# Nanobody substitutions against a single-stranded DNA-binding protein

The target is a single-stranded DNA-binding protein from Flavobacteriales.

Target sequence: MAGSINKVILVGNLGKDPELLNFENGGSILKFAIATSENYLDKEGFKKEKTEWHNIVFRSPKMIEIGQKYLKKGDKIYVEGKIRSSQWVDNNNQNRYSFEIAADSMTMLGSKHNNFQKNETQDVKDSAKDDLPF

Starting nanobody, numbered sequentially along the chain: QVQLQESGGGLVQAGGSLRLSCAASGRSISAFTMGWYRQAPGKERELVATIFTVGITIYADSVRGRFTIARDNAKNTVYLQMNSLNPEDTAVYYCNAQRFSEDDPDFGSYWGQGTQVTVSS

Predicted complex (target, then binder):
Amino acid sequence: MAGSINKVILVGNLGKDPELLNFENGGSILKFAIATSENYLDKEGFKKEKTEWHNIVFRSPKMIEIGQKYLKKGDKIYVEGKIRSSQWVDNNNQNRYSFEIAADSMTMLGSKHNNFQKNETQDVKDSAKDDLPF
Amino acid sequence: QVQLQESGGGLVQAGGSLRLSCAASGRSISAFTMGWYRQAPGKERELVATIFTVGITIYADSVRGRFTIARDNAKNTVYLQMNSLNPEDTAVYYCNAQRFSEDDPDFGSYWGQGTQVTVSS
Repeated sequence: MAGSINKVILVGNLGKDPELLNFENGGSILKFAIATSENYLDKEGFKKEKTEWHNIVFRSPKMIEIGQKYLKKGDKIYVEGKIRSSQWVDNNNQNRYSFEIAADSMTMLGSKHNNFQKNETQDVKDSAKDDLPF
Repeated sequence: QVQLQESGGGLVQAGGSLRLSCAASGRSISAFTMGWYRQAPGKERELVATIFTVGITIYADSVRGRFTIARDNAKNTVYLQMNSLNPEDTAVYYCNAQRFSEDDPDFGSYWGQGTQVTVSS
């Protein structure tokens, strides 16, 4: 149906290193969760924090390759994608549901963790290696 | 293949202002996330500011309120306005363009050569 919009934009931090899943048909996905947090003051003036977790999936081979190579626990990331639901029947004959963000683009935003020990060199070769040249 | 050229760096006294420019060629920046990073001697490169294609901006805590990133897609240029500079802002500032979108021929991350900013006390 024309005129529908399904769009998700998130900025958050990875909770764990991404997980690669390979299927018997030869397909693959890369999965990870990102946390988004909101800070606010309650009625008594105390700081509160609300954290939401979002399941992200990369299905494109290029996105999987870059995500697997460069994304690590704690990294800050921007993603755009679409919300998707999945439904199946488990071993106990119960319907199961899950929701995920099928991401079609991202931006790596650097991390405050000391995960990078060296500067990007001026000799970075982009064509033969999928380095993150920041 | 986007190419990035920074300018506007220099020497400035503490409390002063500078505006950095990043001129892009080869491709329109309208489809790229644009950012400024900086690297002080002996330190790791760090994010300063990012502007996404949707217009949302984010800033490092150390520069929030003092620096403003802006893009001008018509001029294919990104700016970093830096106010209330202090000696800790001394660094080489790099422009970055990122486009990690599926089925995109410009898939990748692209960097300028950097421009020096030196803030004297």

All structures here are computed, and the binding outcomes are judged from them rather than measured.

## Step 1: Thr50Lys

Thr50Lys, in the binder's CDR2, makes predicted binding far weaker. The threonine rests against target Leu109, whereas with lysine the nanobody cannot be placed reliably on the target at all. A long, charged side chain probably fits poorly against this hydrophobic residue. The starting design remains the baseline.

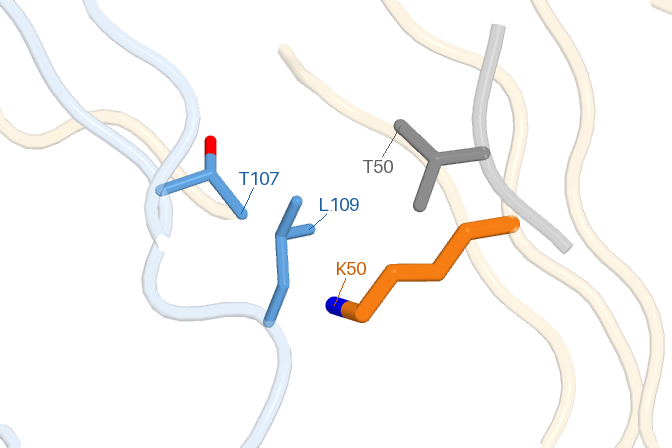
Thr50Lys is shown with the old side chain in gray, the new one in orange, and target Thr107 and Leu109 in blue. These views use one predicted model apiece and draw its polar contacts as dashes; the text follows the consensus of the predictions, so the two can differ.

## Step 2: Ser28Pro

With Ser28Pro in CDR1, predicted binding is about the same. Neither serine nor proline keeps a steady contact with the target. The pose shifts and the binder's framework Trp111 meets target Asn114, to no evident benefit, so the baseline stands.

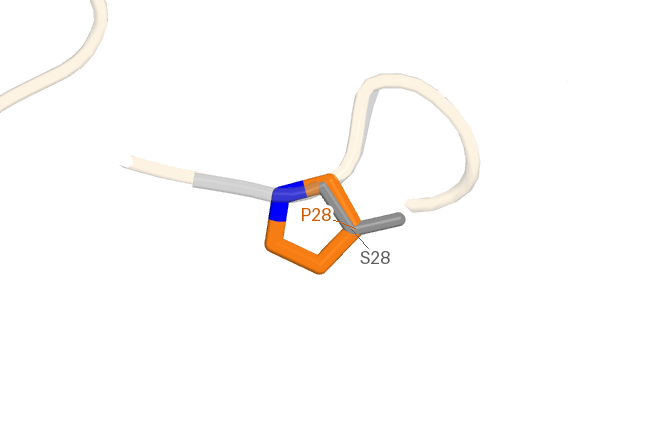
Ser28Pro is shown with the old binder laid onto the new pose and no target residue near enough to draw.

## Step 3: Phe52Ile

Phe52Ile, in CDR2, leaves predicted binding essentially unchanged. The phenylalanine lies against target Tyr78, Thr107 and Leu109. In a shifted pose, isoleucine keeps Tyr78 and Leu109 but loses Thr107, and binder Leu47 leaves target Leu109. A smaller hydrophobic side chain seems able to do much of the ring's work. The baseline keeps Phe52.

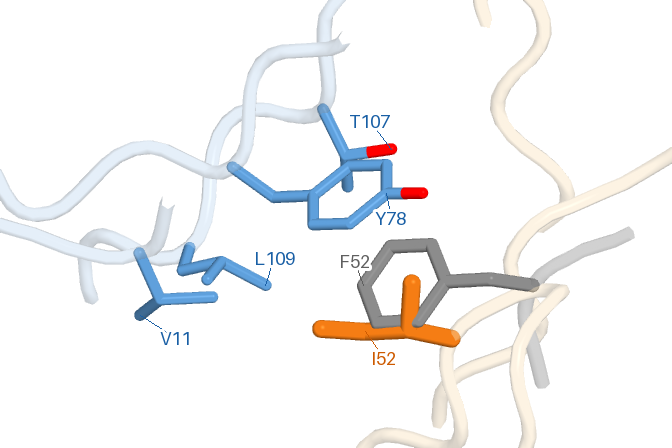
Phe52Ile is shown with target Val11, Tyr78, Thr107 and Leu109.

## Step 4: Val54Ile

Predicted binding holds level after Val54Ile in CDR2. Valine and isoleucine each touch target Ile9, and although the pose moves, the extra carbon finds no new partner. The substitution is not carried forward.

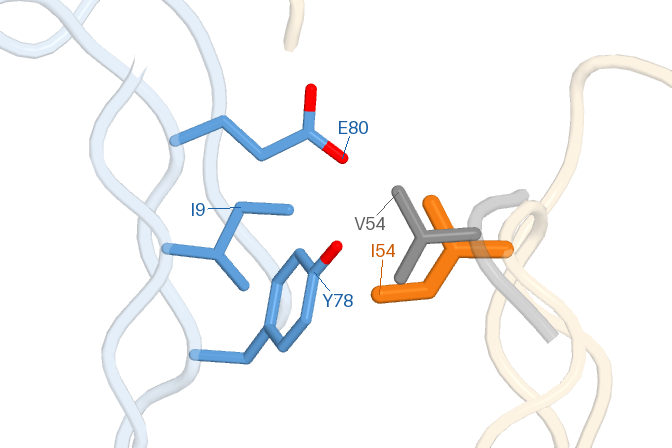
Val54Ile appears beside target Ile9, Tyr78 and Glu80.

## Step 5: Phe100Trp

Phe100Trp, in CDR3, makes no appreciable difference to predicted binding. Phenylalanine sits among the hydrophobic target residues Ile66, Met106, Met108 and Leu132, and its backbone hydrogen bonds to that of Met106. Tryptophan shifts the pose and retains all of this except Leu132. The site apparently accommodates a larger ring without rewarding it, and the baseline is unchanged.

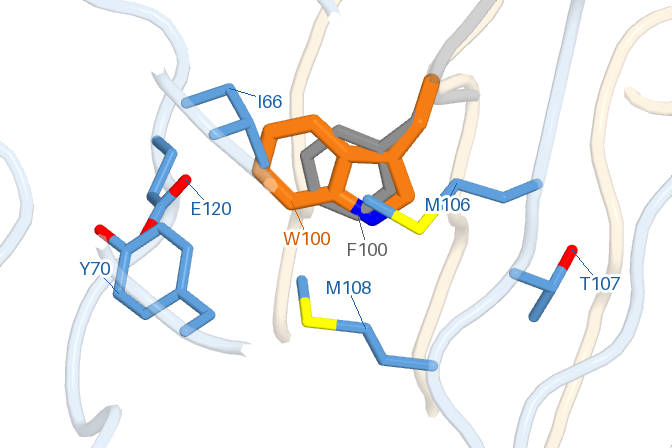
Phe100Trp is shown with the old binder laid onto the new pose, among target residues including Ile66, Tyr70, Met106 and Met108.

## Step 6: Phe100Leu

Phe100Leu, at the same CDR3 position, makes predicted binding stronger. Leucine keeps the contacts with target Ile66 and Met106, including the backbone hydrogen bond. As the pose shifts, it exchanges target Met108 and Leu132 for Lys62 and Met63 in a helix and Phe116 in a loop.

Its neighbours also find partners. Binder Ser101 hydrogen bonds to the backbone of target Asp104, and the backbones of binder Ser101 and binder Asp104 bond to target Lys62. Meanwhile binder Leu47, Phe52 and Glu102 lose touch with target Leu109, Thr107 and Ser60, respectively. Being smaller and more flexible than either aromatic residue, leucine may let CDR3 settle against the helix while still supplying a hydrophobic surface. This design becomes the baseline.

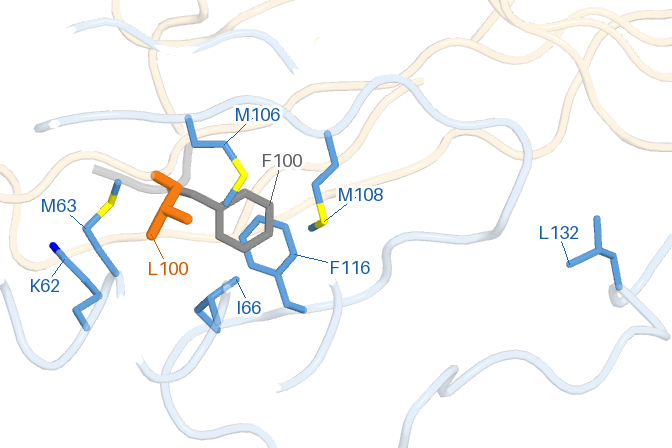
Phe100Leu is shown with target Lys62, Met63, Ile66, Met106, Met108, Phe116 and Leu132.

## Step 7: Ser28Pro

On the Leu100 baseline, Ser28Pro leaves predicted binding much as it is. This CDR1 position has no lasting target contact with either residue. Elsewhere, the salt bridge from binder Asp106 to target Lys118 disappears, as does the hydrogen bond from binder Trp111 to target Asn115, which suggests that these links contribute little. Ser28 stays.

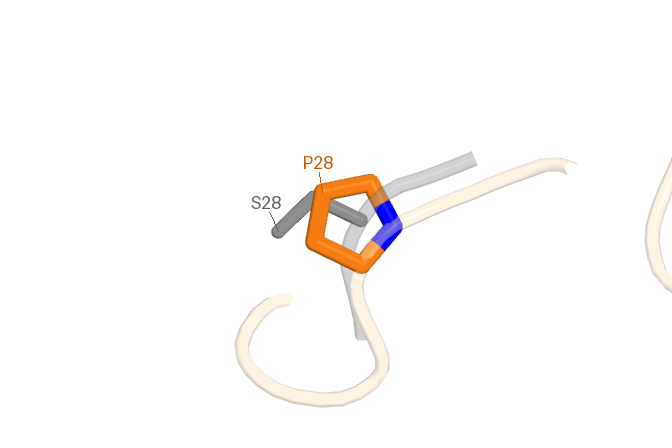
Ser28Pro is shown with no target residue close enough to include.

## Step 8: Tyr110Gln

Tyr110Gln, at the end of CDR3, gives about the same predicted binding. Tyrosine leans on target Gln117, while glutamine touches and hydrogen bonds to target Asn115.

The surrounding contacts rearrange. Binder Gln1 meets target Gln117, binder Trp111 meets target Ser111, and binder Ser109 moves its hydrogen bond from the backbone of target Asn114 to His113. Binder Leu100 loses target Phe116, and binder Asp106 loses its salt bridge to target Lys118. This largely polar target loop seems to offer alternative arrangements of similar value. The baseline retains Tyr110.

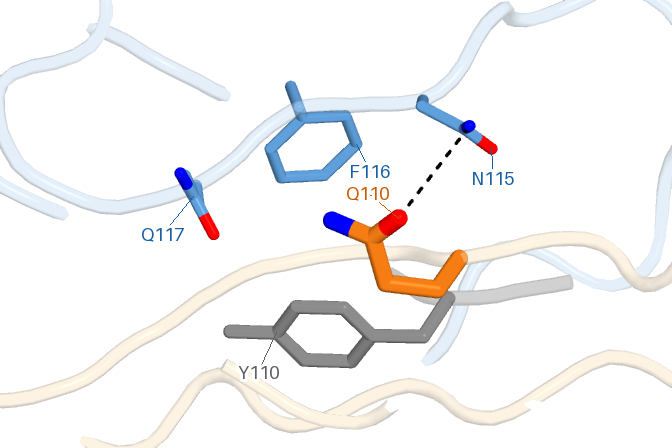
Tyr110Gln appears with target Asn115, Phe116 and Gln117.

## Step 9: Thr33Ser

Predicted binding is stronger with Thr33Ser in CDR1. Threonine and serine alike touch target Thr107 and hydrogen bond to it, so the position's own contacts do not explain the gain. Binder Phe52 regains target Thr107, while binder Leu100 loses target Phe116 and binder Trp111 loses its bond to target Asn115. One possibility is that removing the methyl group, with the hydroxyl preserved, makes room for Phe52 beside target Thr107. Ser33 joins Leu100 in the baseline.

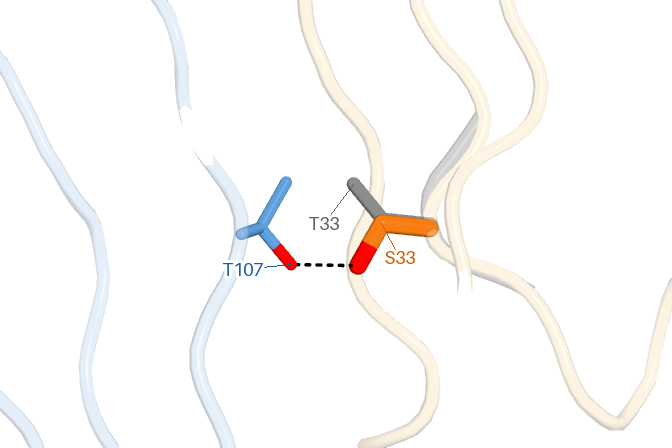
Thr33Ser is shown next to target Thr107.

## Step 10: Val54Thr

Val54Thr, in CDR2, has no clear effect on predicted binding. In this baseline valine only grazes target Ile9, Tyr78 and Glu80, and the similarly shaped threonine does likewise. Since isoleucine is also neutral in step 4, the position probably lies at the rim of the interface, where modest changes in size or polarity matter little. Val54 remains.

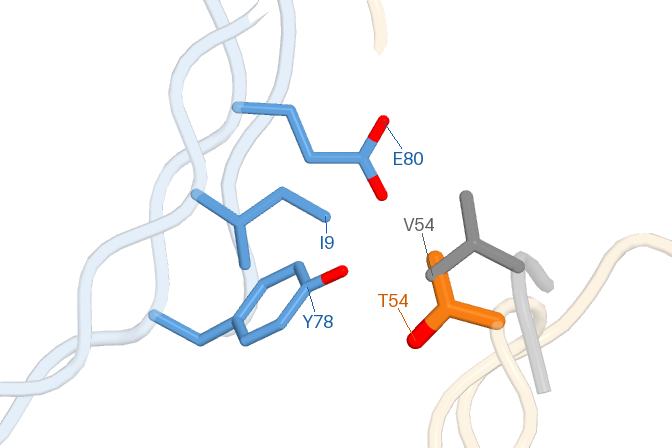
Val54Thr is drawn with target Ile9, Tyr78 and Glu80.

## Step 11: Ser101Val

After Ser101Val in CDR3, predicted binding is comparable to the baseline's. Serine hydrogen bonds to the backbone of target Asp104 and, through its own backbone, to target Lys62. Valine gives up these bonds and rests on target Ser105.

Binder Leu100 gains target Met108 and Phe116, but binder Ile56 leaves target Ile9. Framework Tyr37 also lets go of target Leu109, moving its hydrogen bond to the backbone of Met108. The gains and losses plausibly cancel, and the substitution is not kept.

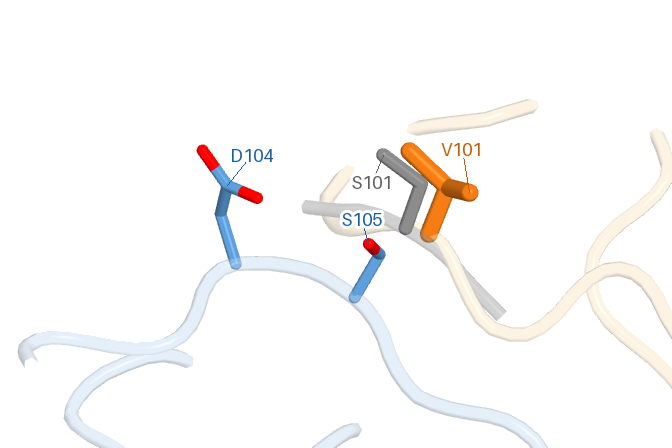
Ser101Val is shown beside target Asp104 and Ser105.

## Step 12: Ile58Leu

Ile58Leu, in CDR2, leaves predicted binding roughly level. Isoleucine sits against target Leu109, whereas leucine only brushes Leu109 and Val11. Binder Leu47 comes into contact with target Leu109 and may compensate, while binder Tyr37 loses its contact with target Ser111 and binder Arg45 loses its backbone hydrogen bond there. The baseline keeps Ile58.

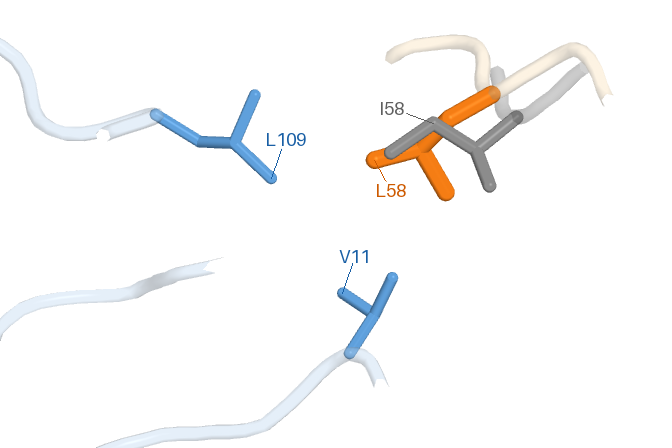
Ile58Leu appears with target Val11 and Leu109.

## Step 13: Gln98Phe

With Gln98Phe in CDR3, predicted binding is effectively unchanged. Glutamine lies along target Thr107 and Met108 and hydrogen bonds to the Met108 backbone. The phenylalanine ring cannot form that bond, but it keeps those neighbours and adds target Met106, His113 and Phe116. The wider nonpolar contact may make up for the lost bond. Gln98 stays in the baseline.

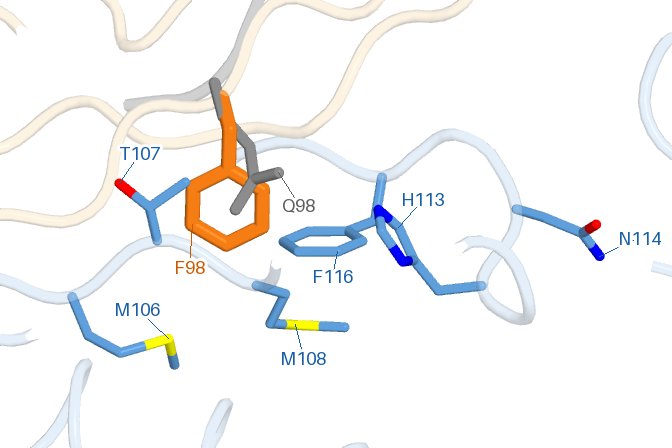
Gln98Phe is shown among target Met106, Thr107, Met108, His113, Asn114 and Phe116.

## Step 14: Gln98Val

With Gln98Val at that same position, predicted binding is far weaker. Valine touches only target Thr107, losing glutamine's contact with Met108 and the hydrogen bond to its backbone. Binder Tyr37 also stops resting on target Leu109, although binder Val54 settles against target Ile9.

Because phenylalanine does without the hydrogen bond, its loss alone is an unlikely explanation. Reach fits better: glutamine and phenylalanine extend to target Met108, while the short, branched valine does not. The substitution is dropped.

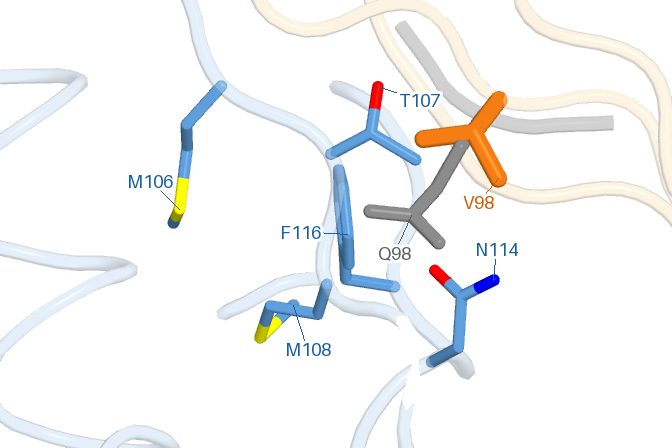
Gln98Val is shown among target Met106, Thr107, Met108, Asn114 and Phe116.

## Step 15: Ser109Met

Ser109Met, in CDR3, produces no real change in predicted binding. Serine touches target Phe116, and their backbones share a hydrogen bond. Methionine instead reaches target Met108 in a shifted pose, and binder Tyr110 parts from target Gln117. A new hydrophobic contact seems to replace the old ones at similar value. The baseline retains Ser109.

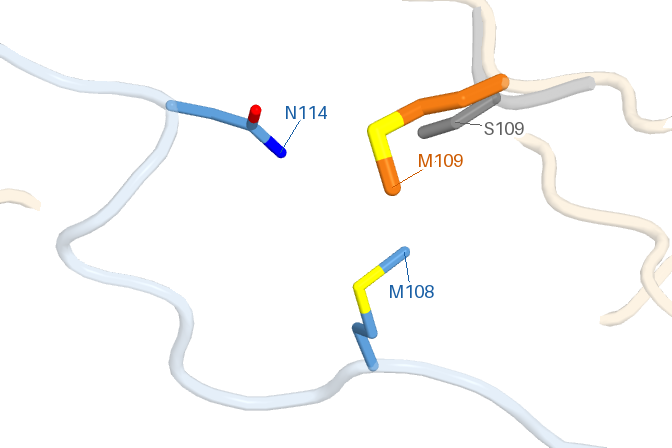
Ser109Met is shown near target Met108 and Asn114, with the old binder laid onto the new pose.

## Step 16: Asn96Tyr

Asn96Tyr, at the base of CDR3, makes predicted binding weaker. Asparagine has no consistent target contact, and tyrosine only skims target Thr107 and Leu109. Binder Glu102 gains target Ser60, but framework Tyr37 and Arg45 lose their hold on target Ser111, including the hydrogen bond from the Arg45 backbone. The bulky ring may disturb this neighbouring patch while adding little of its own. Asn96 is retained.

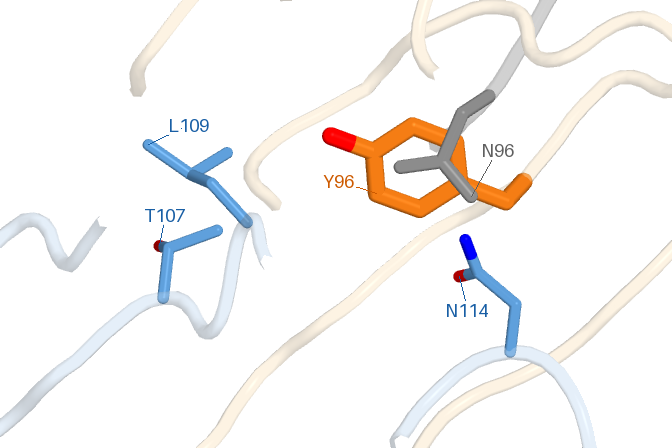
Asn96Tyr is drawn with target Thr107, Leu109 and Asn114.

## Final design: Thr33Ser + Phe100Leu

The best design overall carries Thr33Ser + Phe100Leu. Its predicted binding is stronger than the starting nanobody's, and its interface is modelled with confidence.

Final sequence: QVQLQESGGGLVQAGGSLRLSCAASGRSISAFSMGWYRQAPGKERELVATIFTVGITIYADSVRGRFTIARDNAKNTVYLQMNSLNPEDTAVYYCNAQRLSEDDPDFGSYWGQGTQVTVSS

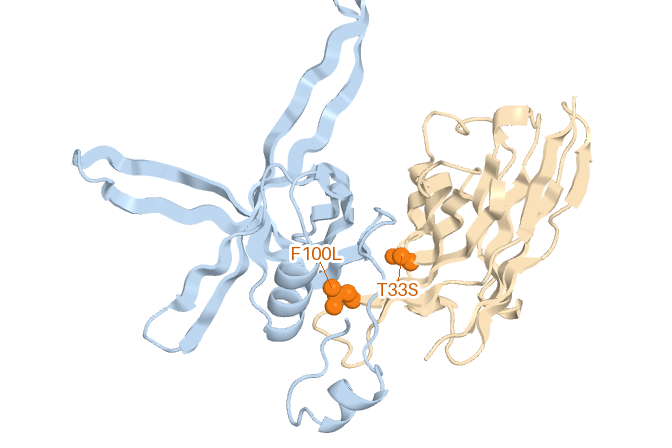
The whole final complex is shown with the target in pale blue, the binder in pale orange, and the Thr33Ser and Phe100Leu side chains as orange spheres.

## What this target wants from a binder

The predictions favor a binder that follows the target strand from Asp104 to Met108 and covers the adjoining Leu109. Binder Leu100 and Glu102 pair with this strand through their backbones. At binder position 100, leucine is preferred to phenylalanine or tryptophan, and it meets the target helix at Lys62, Met63 and Ile66. At position 33, a small hydroxyl side chain suits target Thr107, with serine ahead of threonine. Position 98 appears to need enough length to reach target Met108, which glutamine or phenylalanine provides.

Around target Leu109, the favored design presents uncharged side chains at binder Tyr37, Thr50, Phe52 and Ile58, and hydrophobic replacements at 52 and 58 are tolerated. Framework Tyr37 and Arg45 hold target Ser111, and framework Glu44 forms a salt bridge with target Lys112, though these positions are not tested directly. The substitutions tried at binder positions 28, 54, 101, 109 and 110 make little predicted difference.

The predictions argue most strongly against lysine at binder position 50 and a short, branched residue such as valine at 98, and they also disfavor a bulky tyrosine at 96.